# Designing a minibinder for a phage tail assembly protein

The target is a phage tail assembly protein from Gammaproteobacteria, possibly a single domain of it.

Target sequence: LRKPQAGELRGIKLLDVMQMDVTAYMQLLPRITAPMLTEQQVSALDPADLMKVMNGVQHFFLDADSQTM

Starting binder sequence: SAFTAAEAAYLAAAQRLHADAVRIIVRPNPSLREARRLLRRVRRRLRRYLRRGGSNEVVDGTFAIAFGYLYKFLRRRGLVSADDRAFYRRIFN

Predicted structure:
């Protein structure tokens, strides 16, 4: 799992990502995972595992300013 | 399910706080007082969860994200305390 770049967010509303919208993550996760998680594999994740992954993505948006505390 | 009843209750609370945090910070004219009050509430709830031995990473992660969004929103406006900074440092490092 790696930090999304602007091109990887194309067609995805940032608010949907912030709000943990599963459809947004089904589009985003294939673009930023290695090995790639397909949309089908994302939809088959146990809910707790999906939430762990979504939390990990959210941390990328929050980490940018952690050093300026 | 993957959560005990206690974990599910904490998760529901964390999800509510996360939704409130996002709703507040994305308003056209967000209330800074409301954001500060919510920041303190999120901190208090996460602290309580951890003191009671809470270790579910989905639960503490959801609280942390709620705190993080509020913290960054307020940090840009110079409205975070030293206690807020210390707590942010603890949960993100």
């Amino acid at each position: 799992l790696r930090k999304p770049q602007a091109g990887e967010l194309r067609g995805i509303k940032l608010l949907d990502v912030m709000q943990m919208d599963v459809t947004a993550y089904m589009q985003l996760l294939p673009r930023i995972t290695a090995p790639m998680l397909t949309e089908q594999q994302v939809s088959a994740l146990d809910p707790a595992d999906l939430m762990k992954v979504m939390n990990g993505v959210q941390h990328f948006f929050l980490d940018a300013d952690s050093q300026t505390m | 399910s993957a959560f005990t009843a206690a974990e599910a209750a904490y998760l529901a609370a964390a999800q509510r706080l996360h939704a409130d945090a996002v709703r507040i910070i994305v308003r056209p004219n967000p209330s800074l007082r409301e954001a500060r009050r919510l920041l303190r509430r999120v901190r208090r709830r996460l602290r309580r969860y951890l003191r009671r031995g809470g270790s579910n990473e989905v639960v503490d992660g959801t609280f942390a994200i709620a705190f993080g969004y509020l913290y960054k929103f307020l940090r840009r406006r110079g409205l975070v305390s030293a206690d807020d900074r210390a707590f942010y440092r603890r949960i993100f490092n």

Every structure here is a computer prediction, and every outcome is calculated from the modelled interface rather than measured.

## Helices 3 and 4 and the N-terminal loop

Trial 1. Binder R76, in helix 3, only grazes target D65. What does R76K do?

Result: The calculation is essentially indifferent, so R76 stays. Lysine keeps the positive charge but makes no lasting contact.

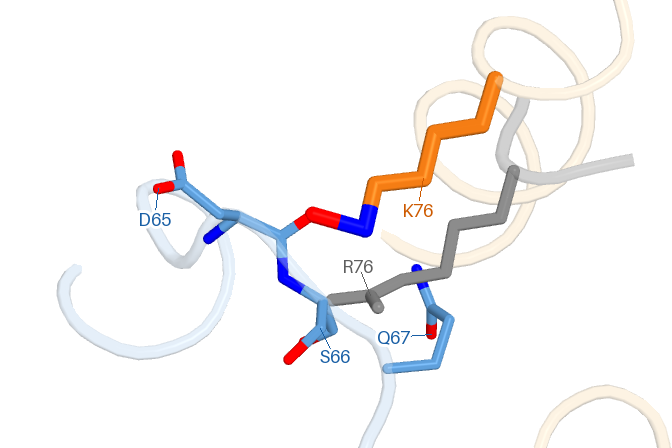
R76K near target D65, S66 and Q67, with the old side chain gray, the new one orange and target residues blue. Here and below, any dashes link polar atoms that lie close in one sampled model; the text goes by what most predictions agree on, which may be fewer bonds.

Trial 2. Binder A2, in the N-terminal loop, brushes target D46 and A48, while L11 in helix 1 rests against target M51. How does A2R/L11F fare?

Result: The pair underperforms in silico and is dropped. No reliable binding mode emerges. Both side chains grow, so crowding is plausible, but neither can be blamed alone.

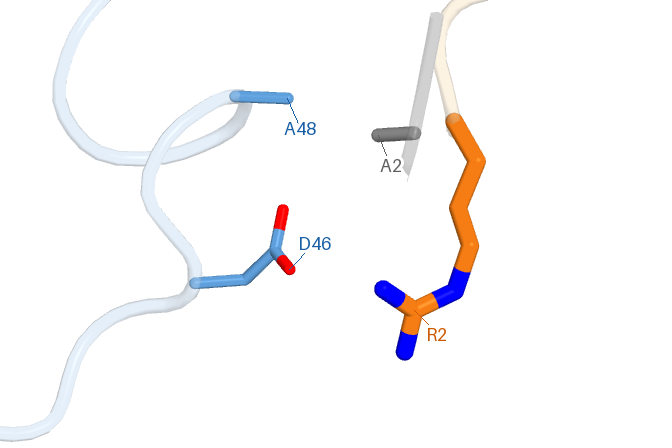
A2R beside target D46 and A48.

Trial 3. Binder F92, in helix 4, lies against target H59 and L62. What follows from F92R?

Result: The score hardly moves, and F92 is retained. Arginine loses both contacts, which suggests they contribute little.

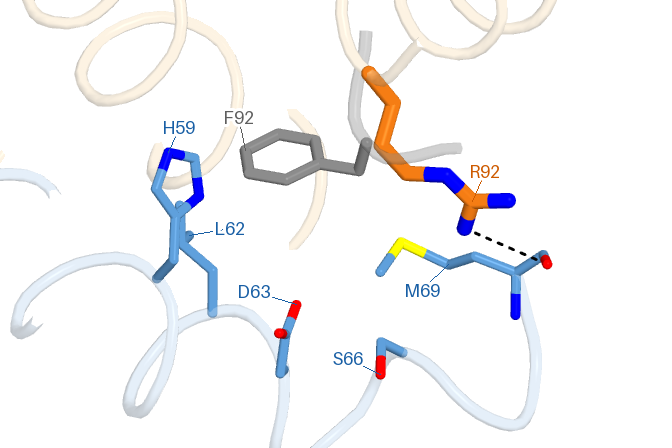
F92R with target H59, L62, D63, S66 and M69.

Trial 4. Binder E57, in helix 3, forms a salt bridge with target K52, and R85 in helix 4 skims target M69. What is the effect of E57F/R85Q?

Result: The predicted effect is negative, and neither substitution is kept. The binder cannot be placed with confidence. Phenylalanine has no charge to pair with K52, a possible cause, though R85Q may also contribute.

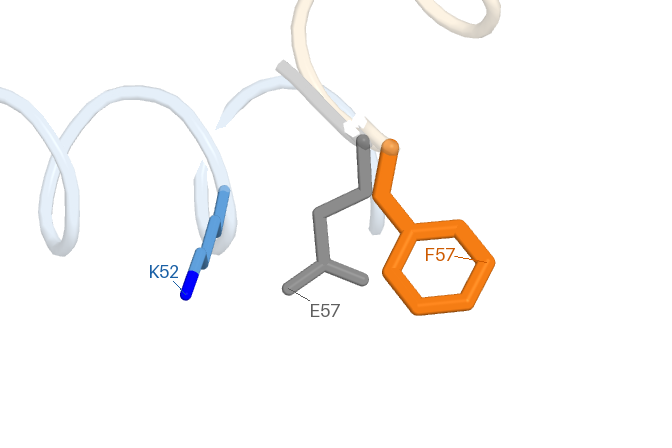
E57F opposite target K52.

Trial 5. Binder Y88, in helix 4, hydrogen-bonds to the backbone of target L62. How does Y88K compare?

Result: The two rank about level, so tyrosine remains. Lysine finds no regular partner on the target.

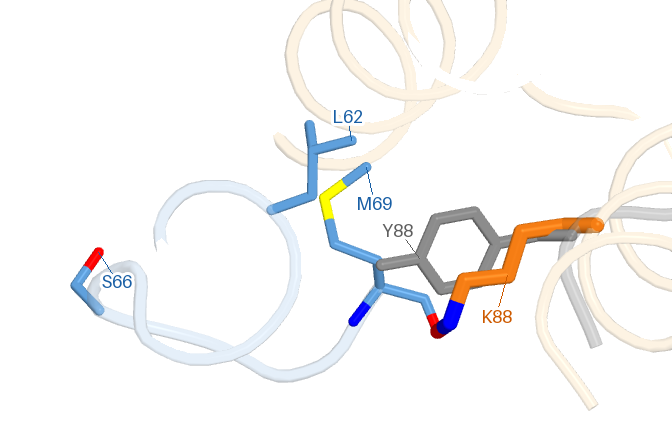
Y88K near target L62, S66 and M69.

Trial 6. What about Y88I, which puts a branched hydrocarbon in place of that hydrogen-bonding tyrosine?

Result: The predicted effect is again neutral, and Y88 stays. Isoleucine makes no stable contact either. With two such different replacements tolerated, the hydrogen bond appears dispensable.

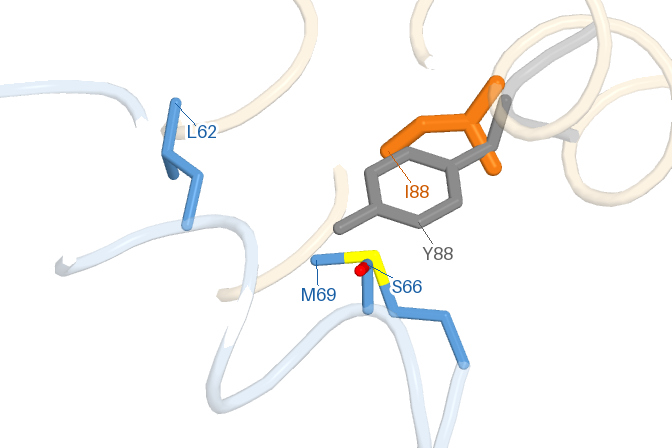
Y88I near target L62, S66 and M69.

Trial 7. Binder R89, also in helix 4, has no consistent contact with the target. What comes of reversing its charge with R89E?

Result: Little changes by the score, and the starting sequence remains the best design so far. Glutamate likewise stays out of contact, probably explaining why the charge matters so little.

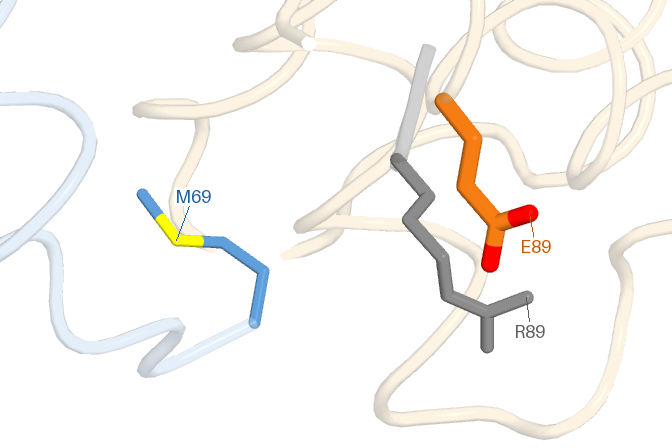
R89E and target M69.

## Around target M51 and L62

Trial 8. Binder L11 leans on target M51. What happens with L11A?

Result: The modelled interface improves, and A11 is carried forward. Alanine still touches M51, now joined by binder F3 and T62, and binder S1 gains a hydrogen bond to target D49. A few contacts elsewhere lapse, but the smaller side chain seems to let its neighbors close around the methionine.

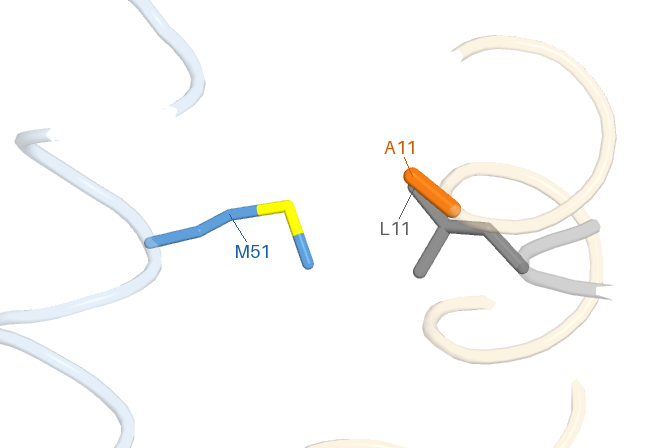
L11A against target M51.

Trial 9. In helix 3, binder I65 touches target N55, Q58, H59 and L62. Binder Y69 sits against target M18, F61 and L62 and hydrogen-bonds to Q58. How does I65V/Y69F perform?

Result: It is inferior by the score and is set aside. Valine no longer reaches N55 or L62. Phenylalanine preserves the ring's packing but lacks the hydroxyl that bonds to Q58. Either loss could account for the decline.

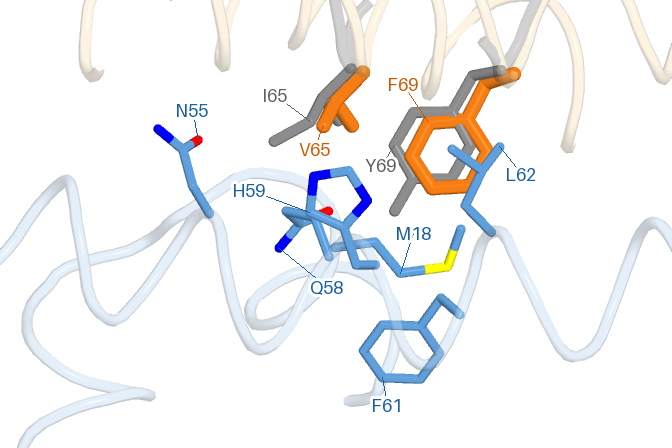
I65V/Y69F among target M18, N55, Q58, H59, F61 and L62.

Trial 10. Y69Q/F73V changes that same binder tyrosine, along with a helix 3 phenylalanine that has no regular target contact. What does the calculation make of it?

Result: The pair is strongly disfavored and is discarded. No dependable complex is predicted. Glutamine may cover the hydrophobic M18, F61 and L62 poorly, or valine may weaken the binder's own packing.

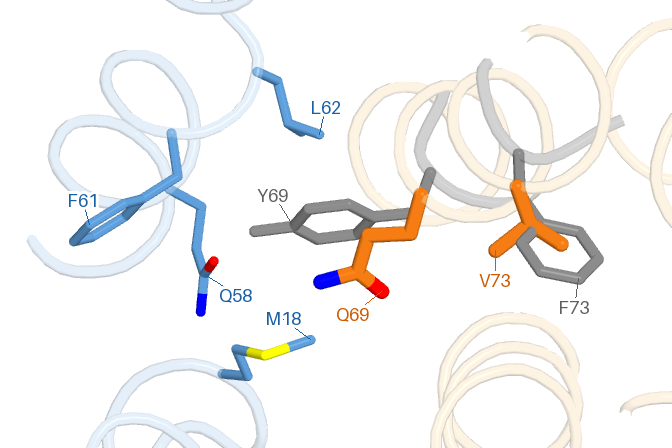
Y69Q/F73V with target M18, Q58, F61 and L62.

Trial 11. Binder F3, in the N-terminal loop, now covers target P47, A48 and M51. Where does F3L lead?

Result: The predicted effect is sharply negative, so F3 stays. The binder's placement becomes uncertain. Leucine is also hydrophobic, which suggests that the ring's size or flat shape matters.

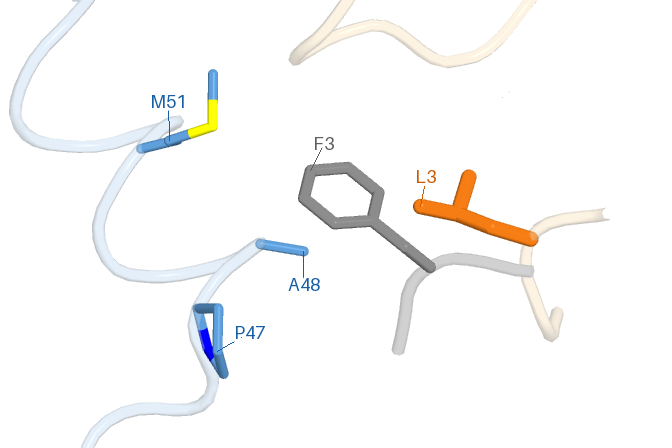
F3L laid onto the earlier design's pose, beside target P47, A48 and M51.

Trial 12. Binder K72, in helix 3, hydrogen-bonds to the backbone of target L62 and touches S66. What does K72T bring?

Result: The modelled interface deteriorates, and lysine is kept. Threonine touches target D65 instead, apparently too short to reach the L62 backbone. The salt bridge from binder E57 to target K52 also disappears.

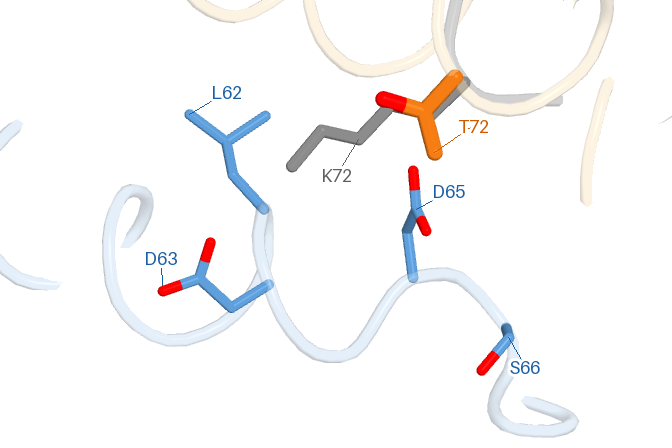
K72T with target L62, D63, D65 and S66.

## Helix 1 and the loop before it

Trial 13. Binder A19, in helix 1, makes only glancing contact with target Q19. How does A19N turn out?

Result: It outperforms the best design so far in silico and takes its place. N19 packs against Q19 and hydrogen-bonds to it through the binder's backbone, while binder Q15 shifts from target M51 to M20. A longer, polar side chain seems to suit the neighboring glutamine.

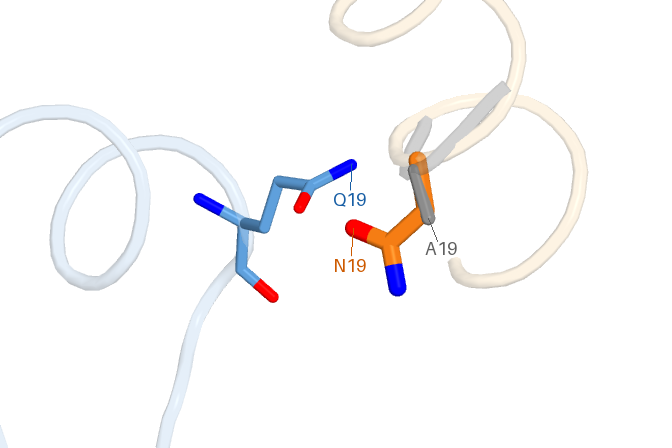
A19N beside target Q19.

Trial 14. One turn along, binder V22 nestles against target M18 and Q19. What is the outcome of V22N?

Result: The variant is far inferior by the score, and valine remains. The prediction offers no trustworthy arrangement of the two chains. Burying a polar amide against methionine is probably costly.

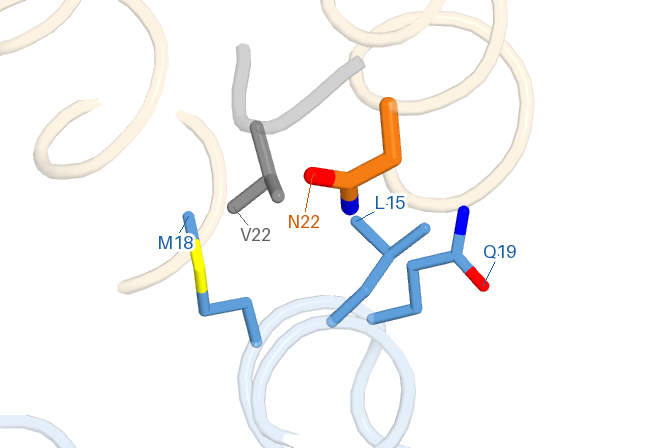
V22N near target L15, M18 and Q19.

Trial 15. Binder A11 contacts target M51, and R23 in helix 1 just reaches target Q19. What does A11L/R23M do?

Result: The pair underperforms badly in silico and is not kept. Leucine still touches M51 and methionine meets target L15, but binder Q15 and H18 lose target M20, and F3 loses P47. Trial 8 makes the restored leucine a suspect, although R23M is never tested alone.

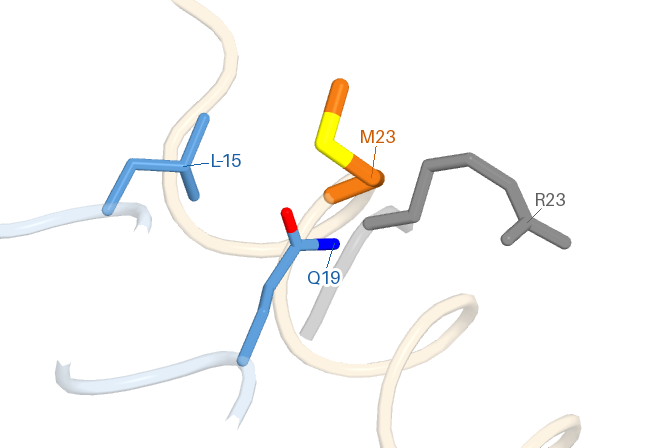
R23M with target L15 and Q19.

Trial 16. With N19 in place, binder F3 still touches target P47, A48 and M51. How does F3L fare in this background?

Result: It is disfavored by the calculation, so F3 is again retained. Leucine reaches only A48, and binder T62 loses target M51 as well. This supports the idea that the patch needs the broader ring.

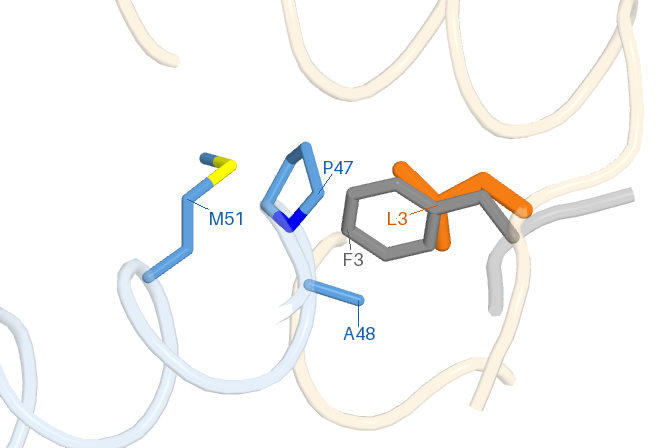
F3L beside target P47, A48 and M51.

Trial 17. Binder A2 lightly touches target D46, and Q15 in helix 1 lies against target M20. What is the effect of A2S/Q15K?

Result: The predicted effect is positive, and both substitutions are carried forward. Serine only brushes D46 and A48. Lysine keeps the M20 packing and adds a hydrogen bond to its backbone, while binder K72 gains one to target S66. The contacts point toward K15, but the pair is never separated.

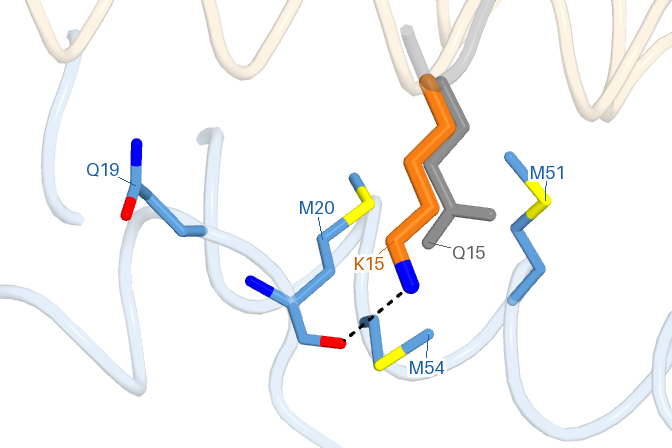
Q15K with target Q19, M20, M51 and M54.

Trial 18. Binder R23 still only grazes target Q19. What does R23K change?

Result: The calculation shows no clear preference, so R23 stays. Lysine packs against Q19, but the bond from binder K72 to target S66 is lost, perhaps offsetting any gain.

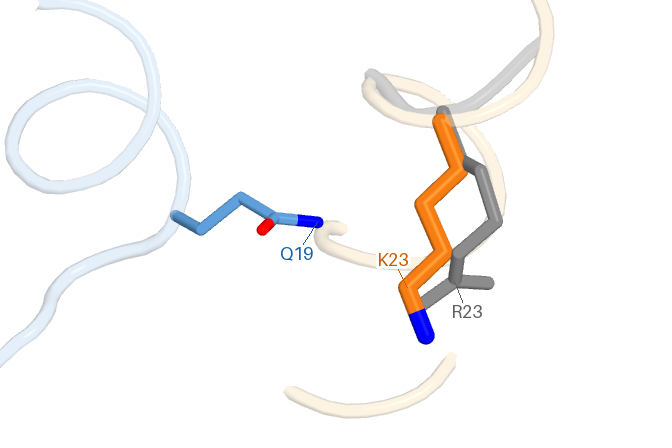
R23K beside target Q19.

## The whole interface

The best design overall comes from trial 17 and carries A2S/L11A/Q15K/A19N. It is far superior to the start by the score, and its interface is predicted with confidence.

Final binder sequence: SSFTAAEAAYAAAAKRLHNDAVRIIVRPNPSLREARRLLRRVRRRLRRYLRRGGSNEVVDGTFAIAFGYLYKFLRRRGLVSADDRAFYRRIFN

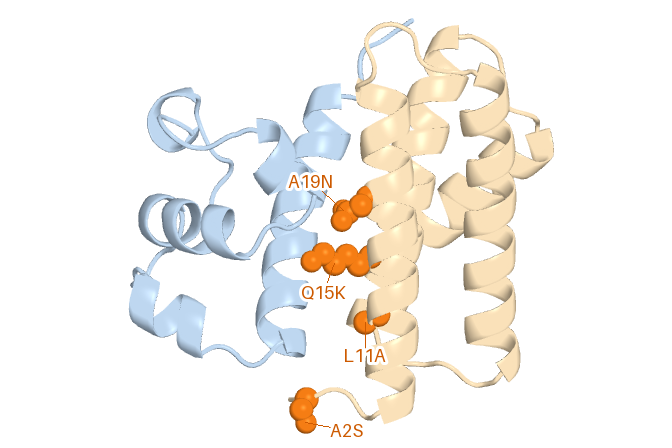
The final complex, with the target pale blue, the binder pale orange and side chains that differ from the start as orange spheres.

Around target M51, the predictions favor an aromatic ring at binder position 3 and a small alanine at 11. Along target M18, Q19 and M20, they favor hydrophobic V22 and polar N19, and probably K15, which can both pack and hydrogen-bond.

In helix 3, they favor the long K72 for reaching the backbone of target L62. Paired substitutions suggest, less firmly, keeping acidic E57 opposite target K52, I65 against L62, and Y69 with both its ring and its hydroxyl. Binder H18, V58 and T62 also make contacts but are untested, while positions 23, 76, 88, 89 and 92 tolerate the single substitutions tried.

The calculations argue against leucine at binder position 3, bulk at 11, a polar amide at 22 and a short side chain at 72.